# Reading an antibody interface on quinol monooxygenase YgiN

The target, YgiN from Solirubrobacter (possibly one domain of it): MAYDPPVPESVLAITRIHGLAGRRDELRALMQATERAVAQEAGCRTYRFAAMLDDPDEYVHVQEWADEAAWVAHQRSTAFRDYQQALFDLLARPSDMEVHRGATRSRPEPSGLPDPRALD

The starting antibody Fv: VH: QVQLKESGPGLVQPSQTLSLTCTVSGFSLTNLGVNWVRQATGRGLEWMGGVFSEEYTDYNSALKSRLTITRDTSKSQVFLKMHSLQSEDTATYYCARFGFGDEKSKKDGGAWGQGTTVTVSS VL: DIQMTQSPASLSASLGETVTIECRASEDIFLALAWYQQKPGKSPQLLIYNAEFLQTGVPSRFSGSGSGTQYSLKINSLQSEDVASYFCQHISSAGHTFGGGTKLELK

Modelled complex:
């Protein structure tokens, strides 16, 4: 069998965040600023916050990093440290994170239809 | 500046209930959690539990059945109540705020009370 | 629950030596690790947060490193005031787990 080099293992982290209702605008401003700062970090594929439909103070944070090294570098970054320090005072309860490693990533066509751009 | 101070009885009998108070200043209990940690003489630190908001309290599973942590934000106080004391509960009890330090914001990384020693003796 | 295993339990060293204390987590803790110094009869004092950053006022001879499940505290050029017990802690906003501690003594 011919040698196939290993595919870098991406890291997917999903966090539930519960903010204080009285400080919603402050938390959302922090989240938006953090998205902009982290988007410039090497290996950042996704770094987005979304509010839940039935609770405007509950959020899901989705992060995807190209590999473990990028994930570790992010955890040491000024952007993450600034976020973490500011976030600590804005939470109603502890956040809950789960991390997935080694998942196979694929991008199926939307709604089962071919992407027109992919027919080039 | 952030300060925490524990108070309560120094000597209790087996099977009795321990009641301790942590009085805090320099931060608001509505936004920040307070934890209880104990240490038997010459032993390691054991996290007992903490209160983060009025809706959320978490406990060490080994102590959960006999431990209650509550707070009164208007008095800046956190309370520990632990029933069914035994000699193994002899320890120094600390209340503490965990967190991260930052020179730019002048936040302390964490603050601990001085501790209060509780002896459980027959 | 995440278990923290600290080694060695006790350590003797001479002034001026470099000392390393290890801490292992039962699962990845994502750099959410603190180191504390505790002198006899005193409460713990924070040394290192986020695995590698010095708390304000801590001498630069202290340093932290590691990632994943394996972390270290290093003391360069040991001083007499560094005689203490040292603890690692996994820090989260809800629950916290401490290592068993390392008692550092002078030879």
């Amino acid at each position: 069998m011919a040698y196939d080099p290993p595919v870098p293992e991406s890291v997917l982290a999903i966090t539930r965040i519960h903010g204080l209702a009285g400080r919603r605008d402050e938390l959302r401003a922090l989240m938006q600023a953090t998205e902009r700062a982290v988007a410039q970090e090497a290996g950042c594929r996704t770094y987005r916050f979304a509010a839940m439909l039935d609770d405007p103070d509950e959020y899901v944070h989705v992060q995807e990093w190209a590999d473990e090294a990028a994930w570790v570098a992010h955890q040491r970054s000024t952007a993450f440290r600034d976020y973490q320090q500011a976030l600590f005072d804005l939470l109603a309860r502890p956040s809950d994170m789960e991390v997935h490693r080694g998942a196979t990533r694929s991008r199926p066509e939307p709604s089962g239809l071919p992407d027109p751009r992919a027919l080039d | 500046q952030v300060q925490l101070k524990e108070s309560g009885p120094g000597l209790v009998q087996p099977s009795q209930t321990l009641s301790l108070t942590c009085t805090v200043s320099g931060f608001s209990l509505t936004n920040l959690g307070v934890n209880w940690v104990r240490q038997a003489t010459g032993r390691g630190l054991e996290w007992m539990g903490g209160v983060f908001s009025e809706e959320y309290t978490d406990y060490n599973s080994a102590l959960k059945s006999r431990l209650t942590i509550t707070r009164d934000t208007s008095k800046s106080q956190v309370f520990l109540k632990m029933h069914s004391l035994q000699s193994e509960d002899t320890a120094t009890y600390y209340c503490a705020r965990f967190g991260f330090g930052d020179e730019k914001s002048k936040k302390d990384g964490g603050a601990w009370g001085q501790g209060t020693t509780v002896t459980v003796s027959s | 629950d995440i278990q923290m295993t600290q080694s060695p339990a006790s350590l003797s060293a001479s002034l001026g030596e470099t000392v390393t204390i290890e801490c292992r987590a039962s699962e990845d803790i994502f750099l959410a690790l603190a180191w504390y110094q505790q002198k006899p009869g005193k409460s713990p004092q924070l040394l290192i947060y986020n695995a590698e950053f010095l708390q304000t006022g801590v001498p630069s001879r202290f340093s932290g490193s590691g990632s994943g499940t394996q972390y270290s505290l290093k003391i360069n050029s040991l001083q007499s005031e560094d005689v203490a017990s040292y603890f690692c802690q996994h820090i989260s906003s809800a629950g916290h787990t401490f290592g068993g501690g390392t008692k550092l003594e002078l030879k």

The site spans a helical face from Trp71 to Leu90, a loop from Leu91 to Ser95, strand residues such as Met97 and Val99, and nearby Leu20 and Arg23. Numbering is sequential along each chain. Antibody residues are labelled VH or VL, and unlabelled residues are the target's.

All structures and outcomes here are computed predictions, with no experiment behind them. Each mutant is made from, and compared with, the best design so far, called the working design.

## The heavy-chain loops and their light-chain neighbors

What does VH S53P + VH E103P do to the strength of the complex?

Result: It is predicted to strengthen it. VH Ser53 hydrogen-bonds to the Ala92 backbone, whereas proline rests against Ala92 and Leu20. VH Pro103 only grazes Gln85, but VH Phe100 gains contact with Phe88. The prolines may steady their loops, though their contributions cannot be separated. This mutant becomes the working design.

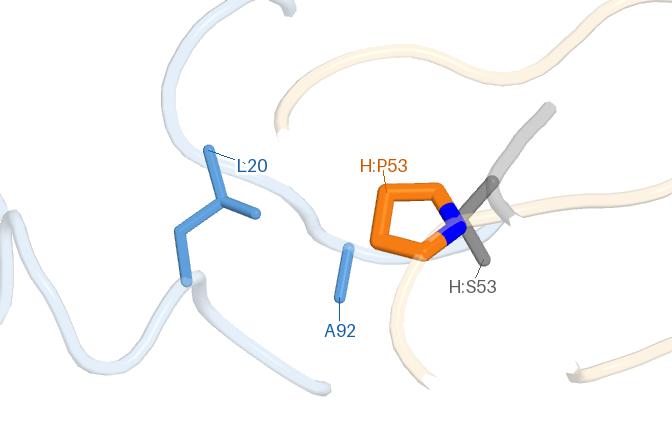
VH S53P beside Leu20 and Ala92, with the old side chain gray, the new one orange and target residues blue. Only one of the repeated predictions is pictured each time, with dashes for its possible hydrogen bonds; the discussion ignores those that don't recur across predictions.

Does VH F98L + VH F100W + VH D102H + VL S93L improve recognition of the target?

Result: No, predicted recognition is about the same. VH Trp100 extends beyond Phe88 to Leu91, Arg93 and Pro94, and VL Leu93 adds Asp96. However, VH positions 98 and 102 give up contacts with Phe88 and Gln85, respectively, and VH Lys107 loses its salt bridge to Asp89. Gains and losses may cancel, and the working design stands.

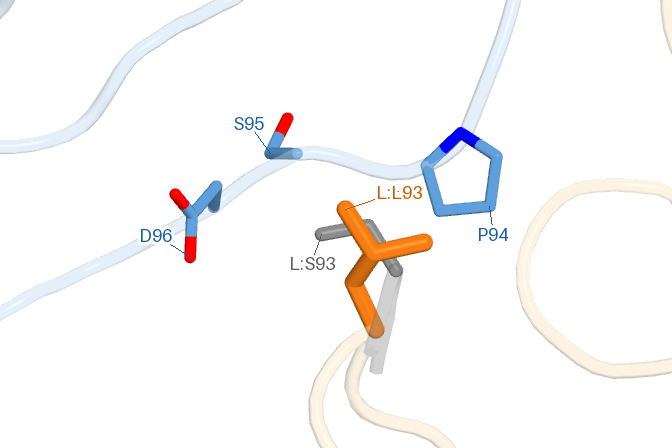
VL S93L with Pro94, Ser95 and Asp96.

Would the antibody bind better or worse after VH G99A + VL L31N?

Result: Far worse, by prediction, and no reliable complex emerges. In the working design, VH Gly99 brushes Phe88 and VL Leu31 lies against Gln75. Polar asparagine may be a poor substitute for leucine's packing, but this pair alone cannot assign the blame. Both changes are dropped.

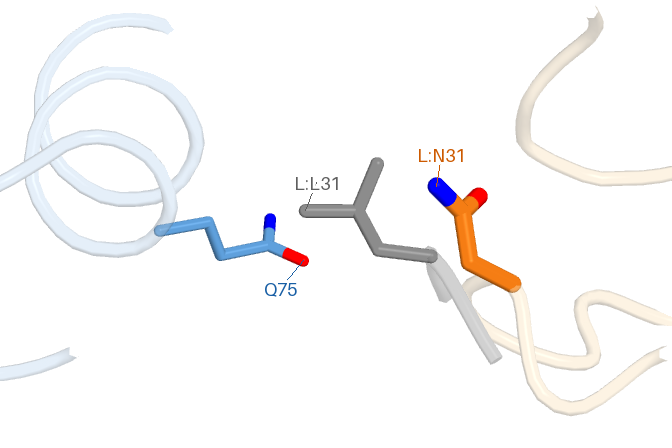
VL L31N next to Gln75.

If VH Y56A + VL N50E were made, would binding suffer?

Result: No, it is expected to hold steady. VH Ala56 keeps only a trace of tyrosine's contact with Arg93, while VL Glu50 turns packing on Gln84 into a hydrogen bond. The antibody shifts, bringing VH Phe100 onto Arg93 and Pro94, which may compensate. Neither change is kept.

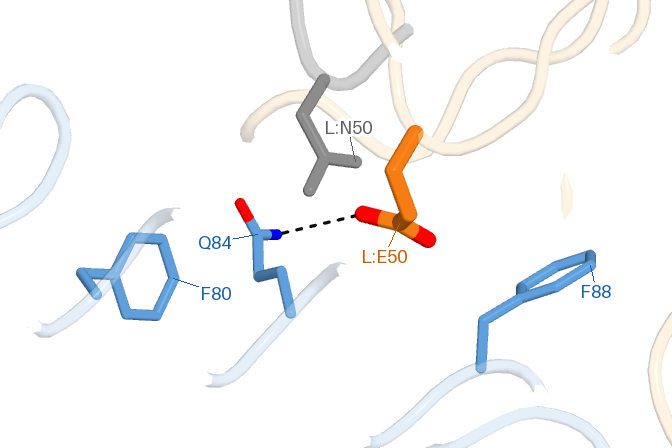
VL N50E with Phe80, Gln84 and Phe88.

What does VH N31G + VH P53R + VH F100I + VL S93T do to the strength of the complex?

Result: Nothing notable is predicted. VH Arg53 forms a salt bridge with Asp89 and hydrogen bonds to the Phe88 and Leu91 backbones. VL Thr93 bonds to Ser95 and Asp96, and VH Ile100 still meets Phe88. VH Gly31 loses light contacts, and other hydrogen bonds break as the pose moves. The new polar contacts may merely repay the cost of shedding water. The working design is unchanged.

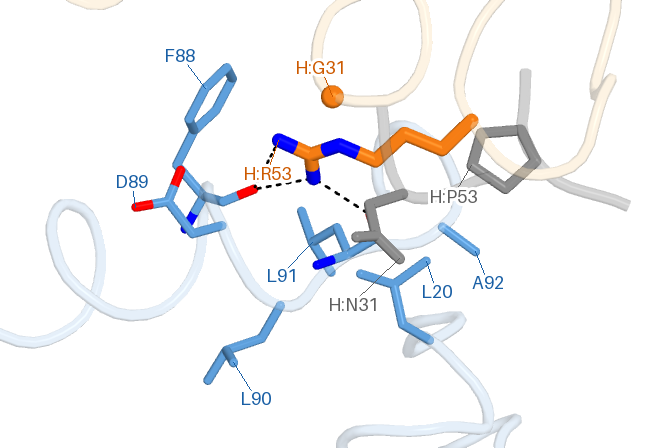
VH P53R + VH N31G near Leu20 and the stretch from Phe88 to Ala92.

## The strand and the loop around Pro94

Does VH Y56N + VL F30H improve recognition of the target?

Result: No, predicted recognition worsens sharply, leaving no trustworthy arrangement. The mutant replaces VH Tyr56, which lies on Arg93, and VL Phe30, which lies on Met97. Since alanine was tolerated at VH 56, suspicion falls on putting a smaller, polar histidine against a hydrophobic patch. Both changes are discarded.

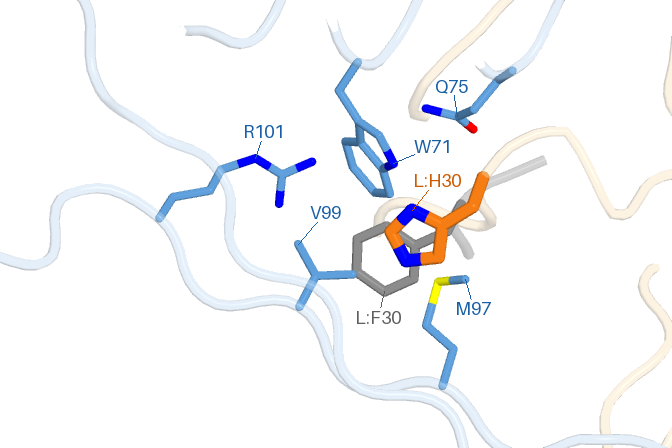
VL F30H with Trp71, Gln75, Met97, Val99 and Arg101.

Would the antibody bind better or worse after VH G101E + VL S93R?

Result: Neither, it is predicted to be similar. VH Glu101 lacks glycine's faint contact with Gln85, and the VH Lys107 salt bridge to Asp89 disappears. VL Arg93 trades Pro94 for Asp96, packing there without a salt bridge despite the opposite charges. Neither change carries forward.

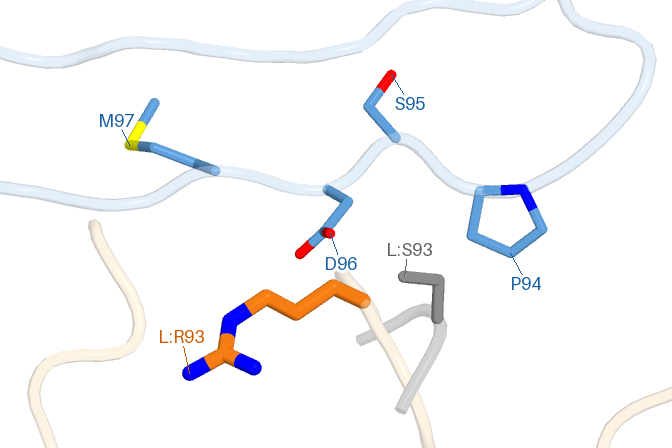
VL S93R alongside Pro94, Ser95, Asp96 and Met97.

If VH F52Y + VH R97H were made, would binding suffer?

Result: No, binding is predicted to improve. VH Tyr52 covers Arg93 and Pro94 just as phenylalanine does, and VH 97 has no stable target contact before or after. The benefit may be indirect: the antibody resettles, with VH Phe100 reaching Pro94 and VL Tyr49 reaching Phe88, although VH Glu54 now sits near the like-charged Asp55. This becomes the working design.

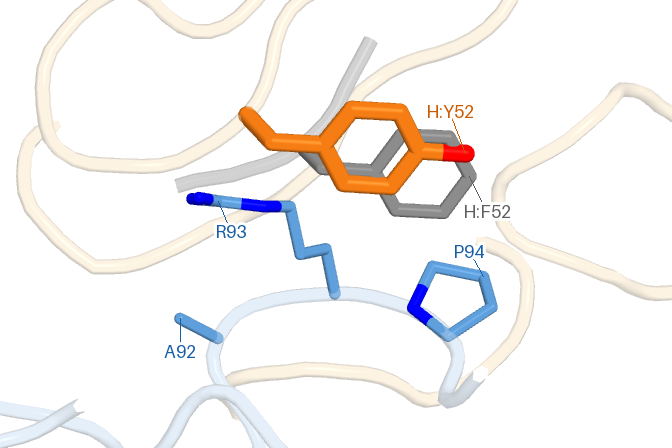
VH F52Y with Ala92, Arg93 and Pro94.

## Around Arg81 and Phe88

What does VH G99L + VL E52H do to the strength of the complex?

Result: Little, according to the prediction. VL His52 gives up glutamate's salt bridge and only skims Arg81, while VH Ser105 gains a hydrogen bond to Asp89. VH Leu99 brushes Phe88 as glycine does. Room for leucine suggests that VL L31N, more than VH G99A, caused the earlier collapse. The working design stays.

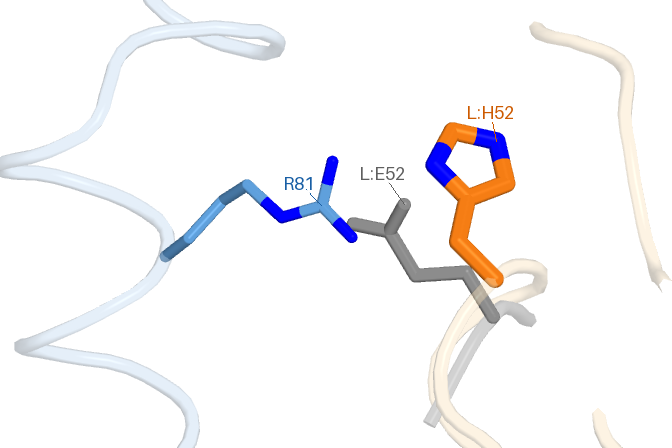
VL E52H beside Arg81.

Does VH E54I + VH F100L improve recognition of the target?

Result: No, recognition is predicted to worsen. VH Ile54 removes the charge near Asp55 and settles against His18, Ala92 and Arg93. But in the shifted pose, VH Leu100 holds none of phenylalanine's contacts with Phe88, Leu91, Arg93 and Pro94. That lost packing is the likelier cause, since the isoleucine tolerated earlier at VH 100 still reached Phe88. Neither change is retained.

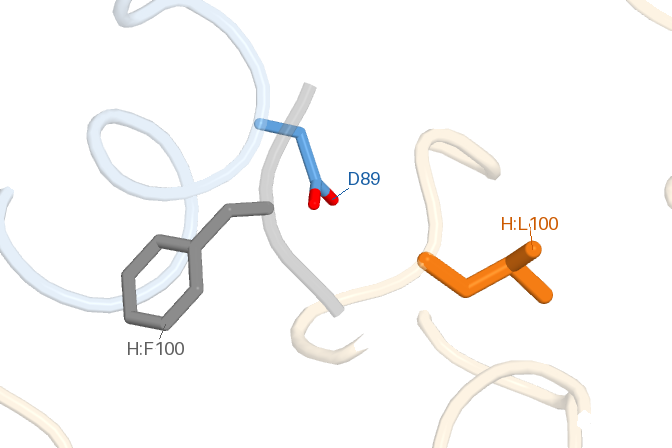
VH F100L with Asp89, the old antibody laid onto the new pose.

Would the antibody bind better or worse after VH Y52G + VH P103E + VL N50G + VL F53Y?

Result: Worse, the prediction says. VH Gly52 leaves Arg93 and Pro94, and VH Glu103 loses proline's light touch on Arg23 and Asp89. As the pose moves, VL Tyr53 keeps Arg81 but leaves Gln84 and Gln85, and VL Gly50 bonds to Arg81 through its backbone. Removing the ring at VH 52 plausibly contributes, but no change is isolated. The mutant is set aside.

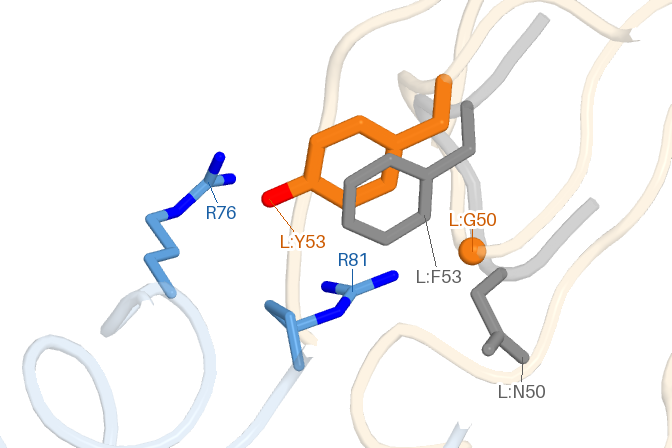
VL F53Y + VL N50G with Arg76 and Arg81, the old antibody laid onto the new pose.

If VH F100E + VL L31S + VL Y49M + VL S92Y were made, would binding suffer?

Result: Yes, predicted binding suffers badly, and no dependable complex forms. Glutamate puts a charge where VH Phe100 meets a largely nonpolar surface. Serine replaces VL Leu31, which lies against Gln75 and Phe80, and methionine removes the VL Tyr49 ring from Phe88. VL Tyr92 adds bulk near Pro94 and Ser95. Any of these could hurt, and none is kept.

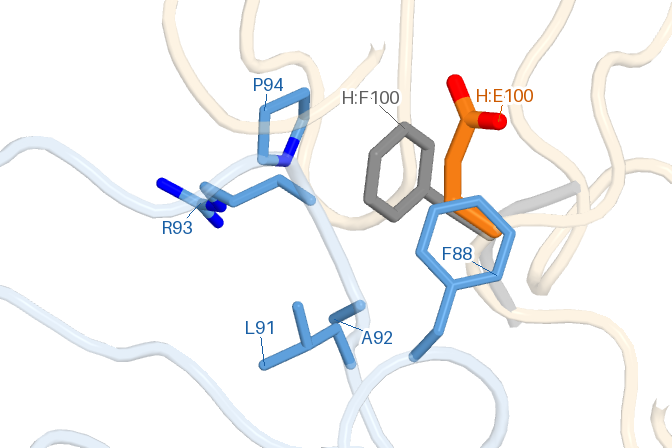
VH F100E with Phe88, Leu91, Ala92, Arg93 and Pro94.

## Aromatic contacts on both chains

What does VH Y52F + VL E52D + VL F53G + VL I91R do to the strength of the complex?

Result: Nothing notable is expected. VH Phe52 still covers Arg93 and Pro94, and VL Asp52 preserves the salt bridge to Arg81. VL Gly53 loses the helix and VL Arg91 loses Pro94. A shift lets VH Glu54 pair with Arg93 and VH Phe100 meet Gln84 and Gln85, perhaps offsetting those losses. The working design remains.

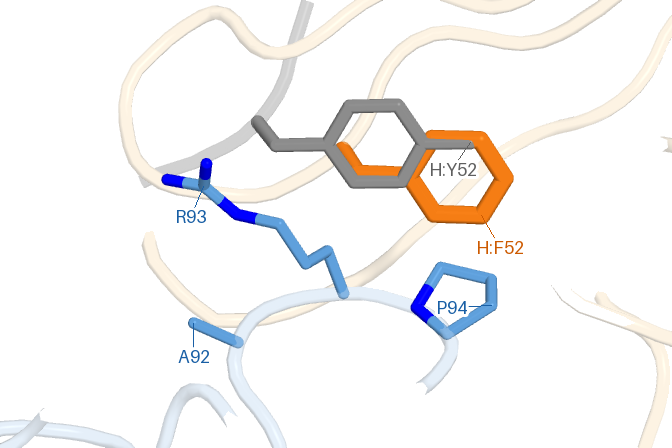
VH Y52F with Ala92, Arg93 and Pro94.

Does VH D58E + VH D102S + VL F30Y + VL E52H improve recognition of the target?

Result: Yes, predicted recognition improves. VH Ser102 exchanges a marginal contact with like-charged Asp89 for a backbone hydrogen bond to Arg23, and neighboring VH Gly101 bonds backbone to backbone with Phe88. VL Tyr30 keeps the ring on Trp71, Met97 and Val99. VL His52 hydrogen-bonds to Arg81 in place of the salt bridge, while VH 58 stays clear of the target. A better-seated VH CDR3 may explain the gain, but no single change can claim it. All four are kept.

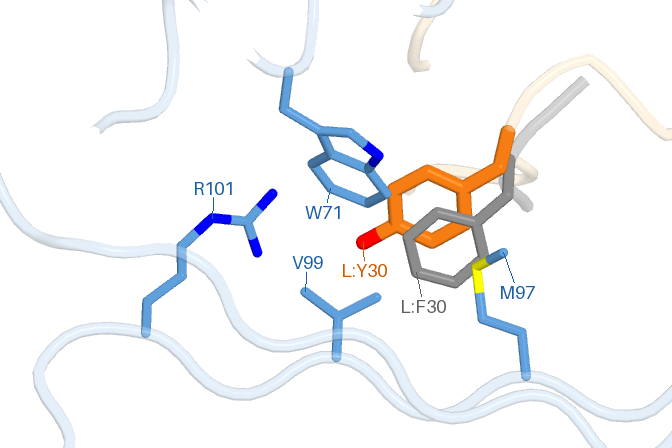
VL F30Y with Trp71, Met97, Val99 and Arg101.

## What the target wants

The best design overall carries VH F52Y + S53P + D58E + R97H + D102S + E103P and VL F30Y + E52H. It is predicted to bind far better than the start, with moderate confidence in the modelled interface.

Its sequence: VH: QVQLKESGPGLVQPSQTLSLTCTVSGFSLTNLGVNWVRQATGRGLEWMGGVYPEEYTEYNSALKSRLTITRDTSKSQVFLKMHSLQSEDTATYYCAHFGFGSPKSKKDGGAWGQGTTVTVSS VL: DIQMTQSPASLSASLGETVTIECRASEDIYLALAWYQQKPGKSPQLLIYNAHFLQTGVPSRFSGSGSGTQYSLKINSLQSEDVASYFCQHISSAGHTFGGGTKLELK

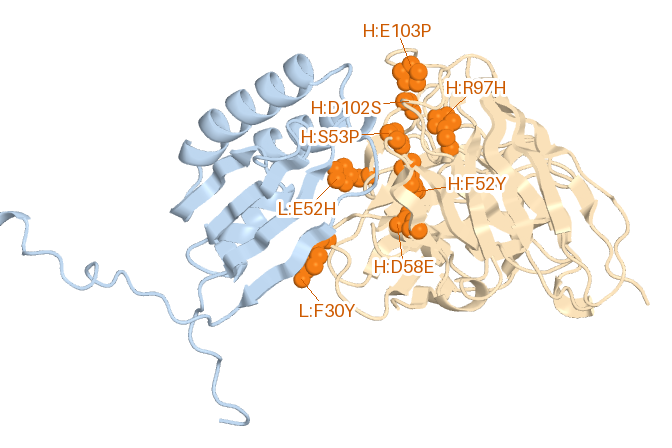
The whole final complex, with the target pale blue, the antibody pale orange and side chains that differ from the start as orange spheres.

The predictions favor large hydrophobic or aromatic side chains at three places: VH 100 across Phe88, Arg93 and Pro94; VH 52 on Arg93 and Pro94; and VL 30 on Trp71, Met97 and Val99. Phenylalanine or tyrosine suits the latter two. VH 100 tolerates tryptophan or isoleucine in the combinations tried, but mutants with leucine or glutamate fare worse.

They also favor keeping VL Tyr49 against Phe88, prolines at VH 53 and 103, and VH Gly101 and Ser102 for backbone hydrogen bonds. VL 52 accepts an acid or histidine facing Arg81, while VL 93 takes varied side chains without evident gain.

Avoid glycine at VH 52, histidine at VL 30, and small polar replacements for VL Leu31, remembering that each was tried only alongside other changes. In these predictions, extra salt bridges and hydrogen bonds do not reliably help, and preserving the nonpolar packing appears to matter more.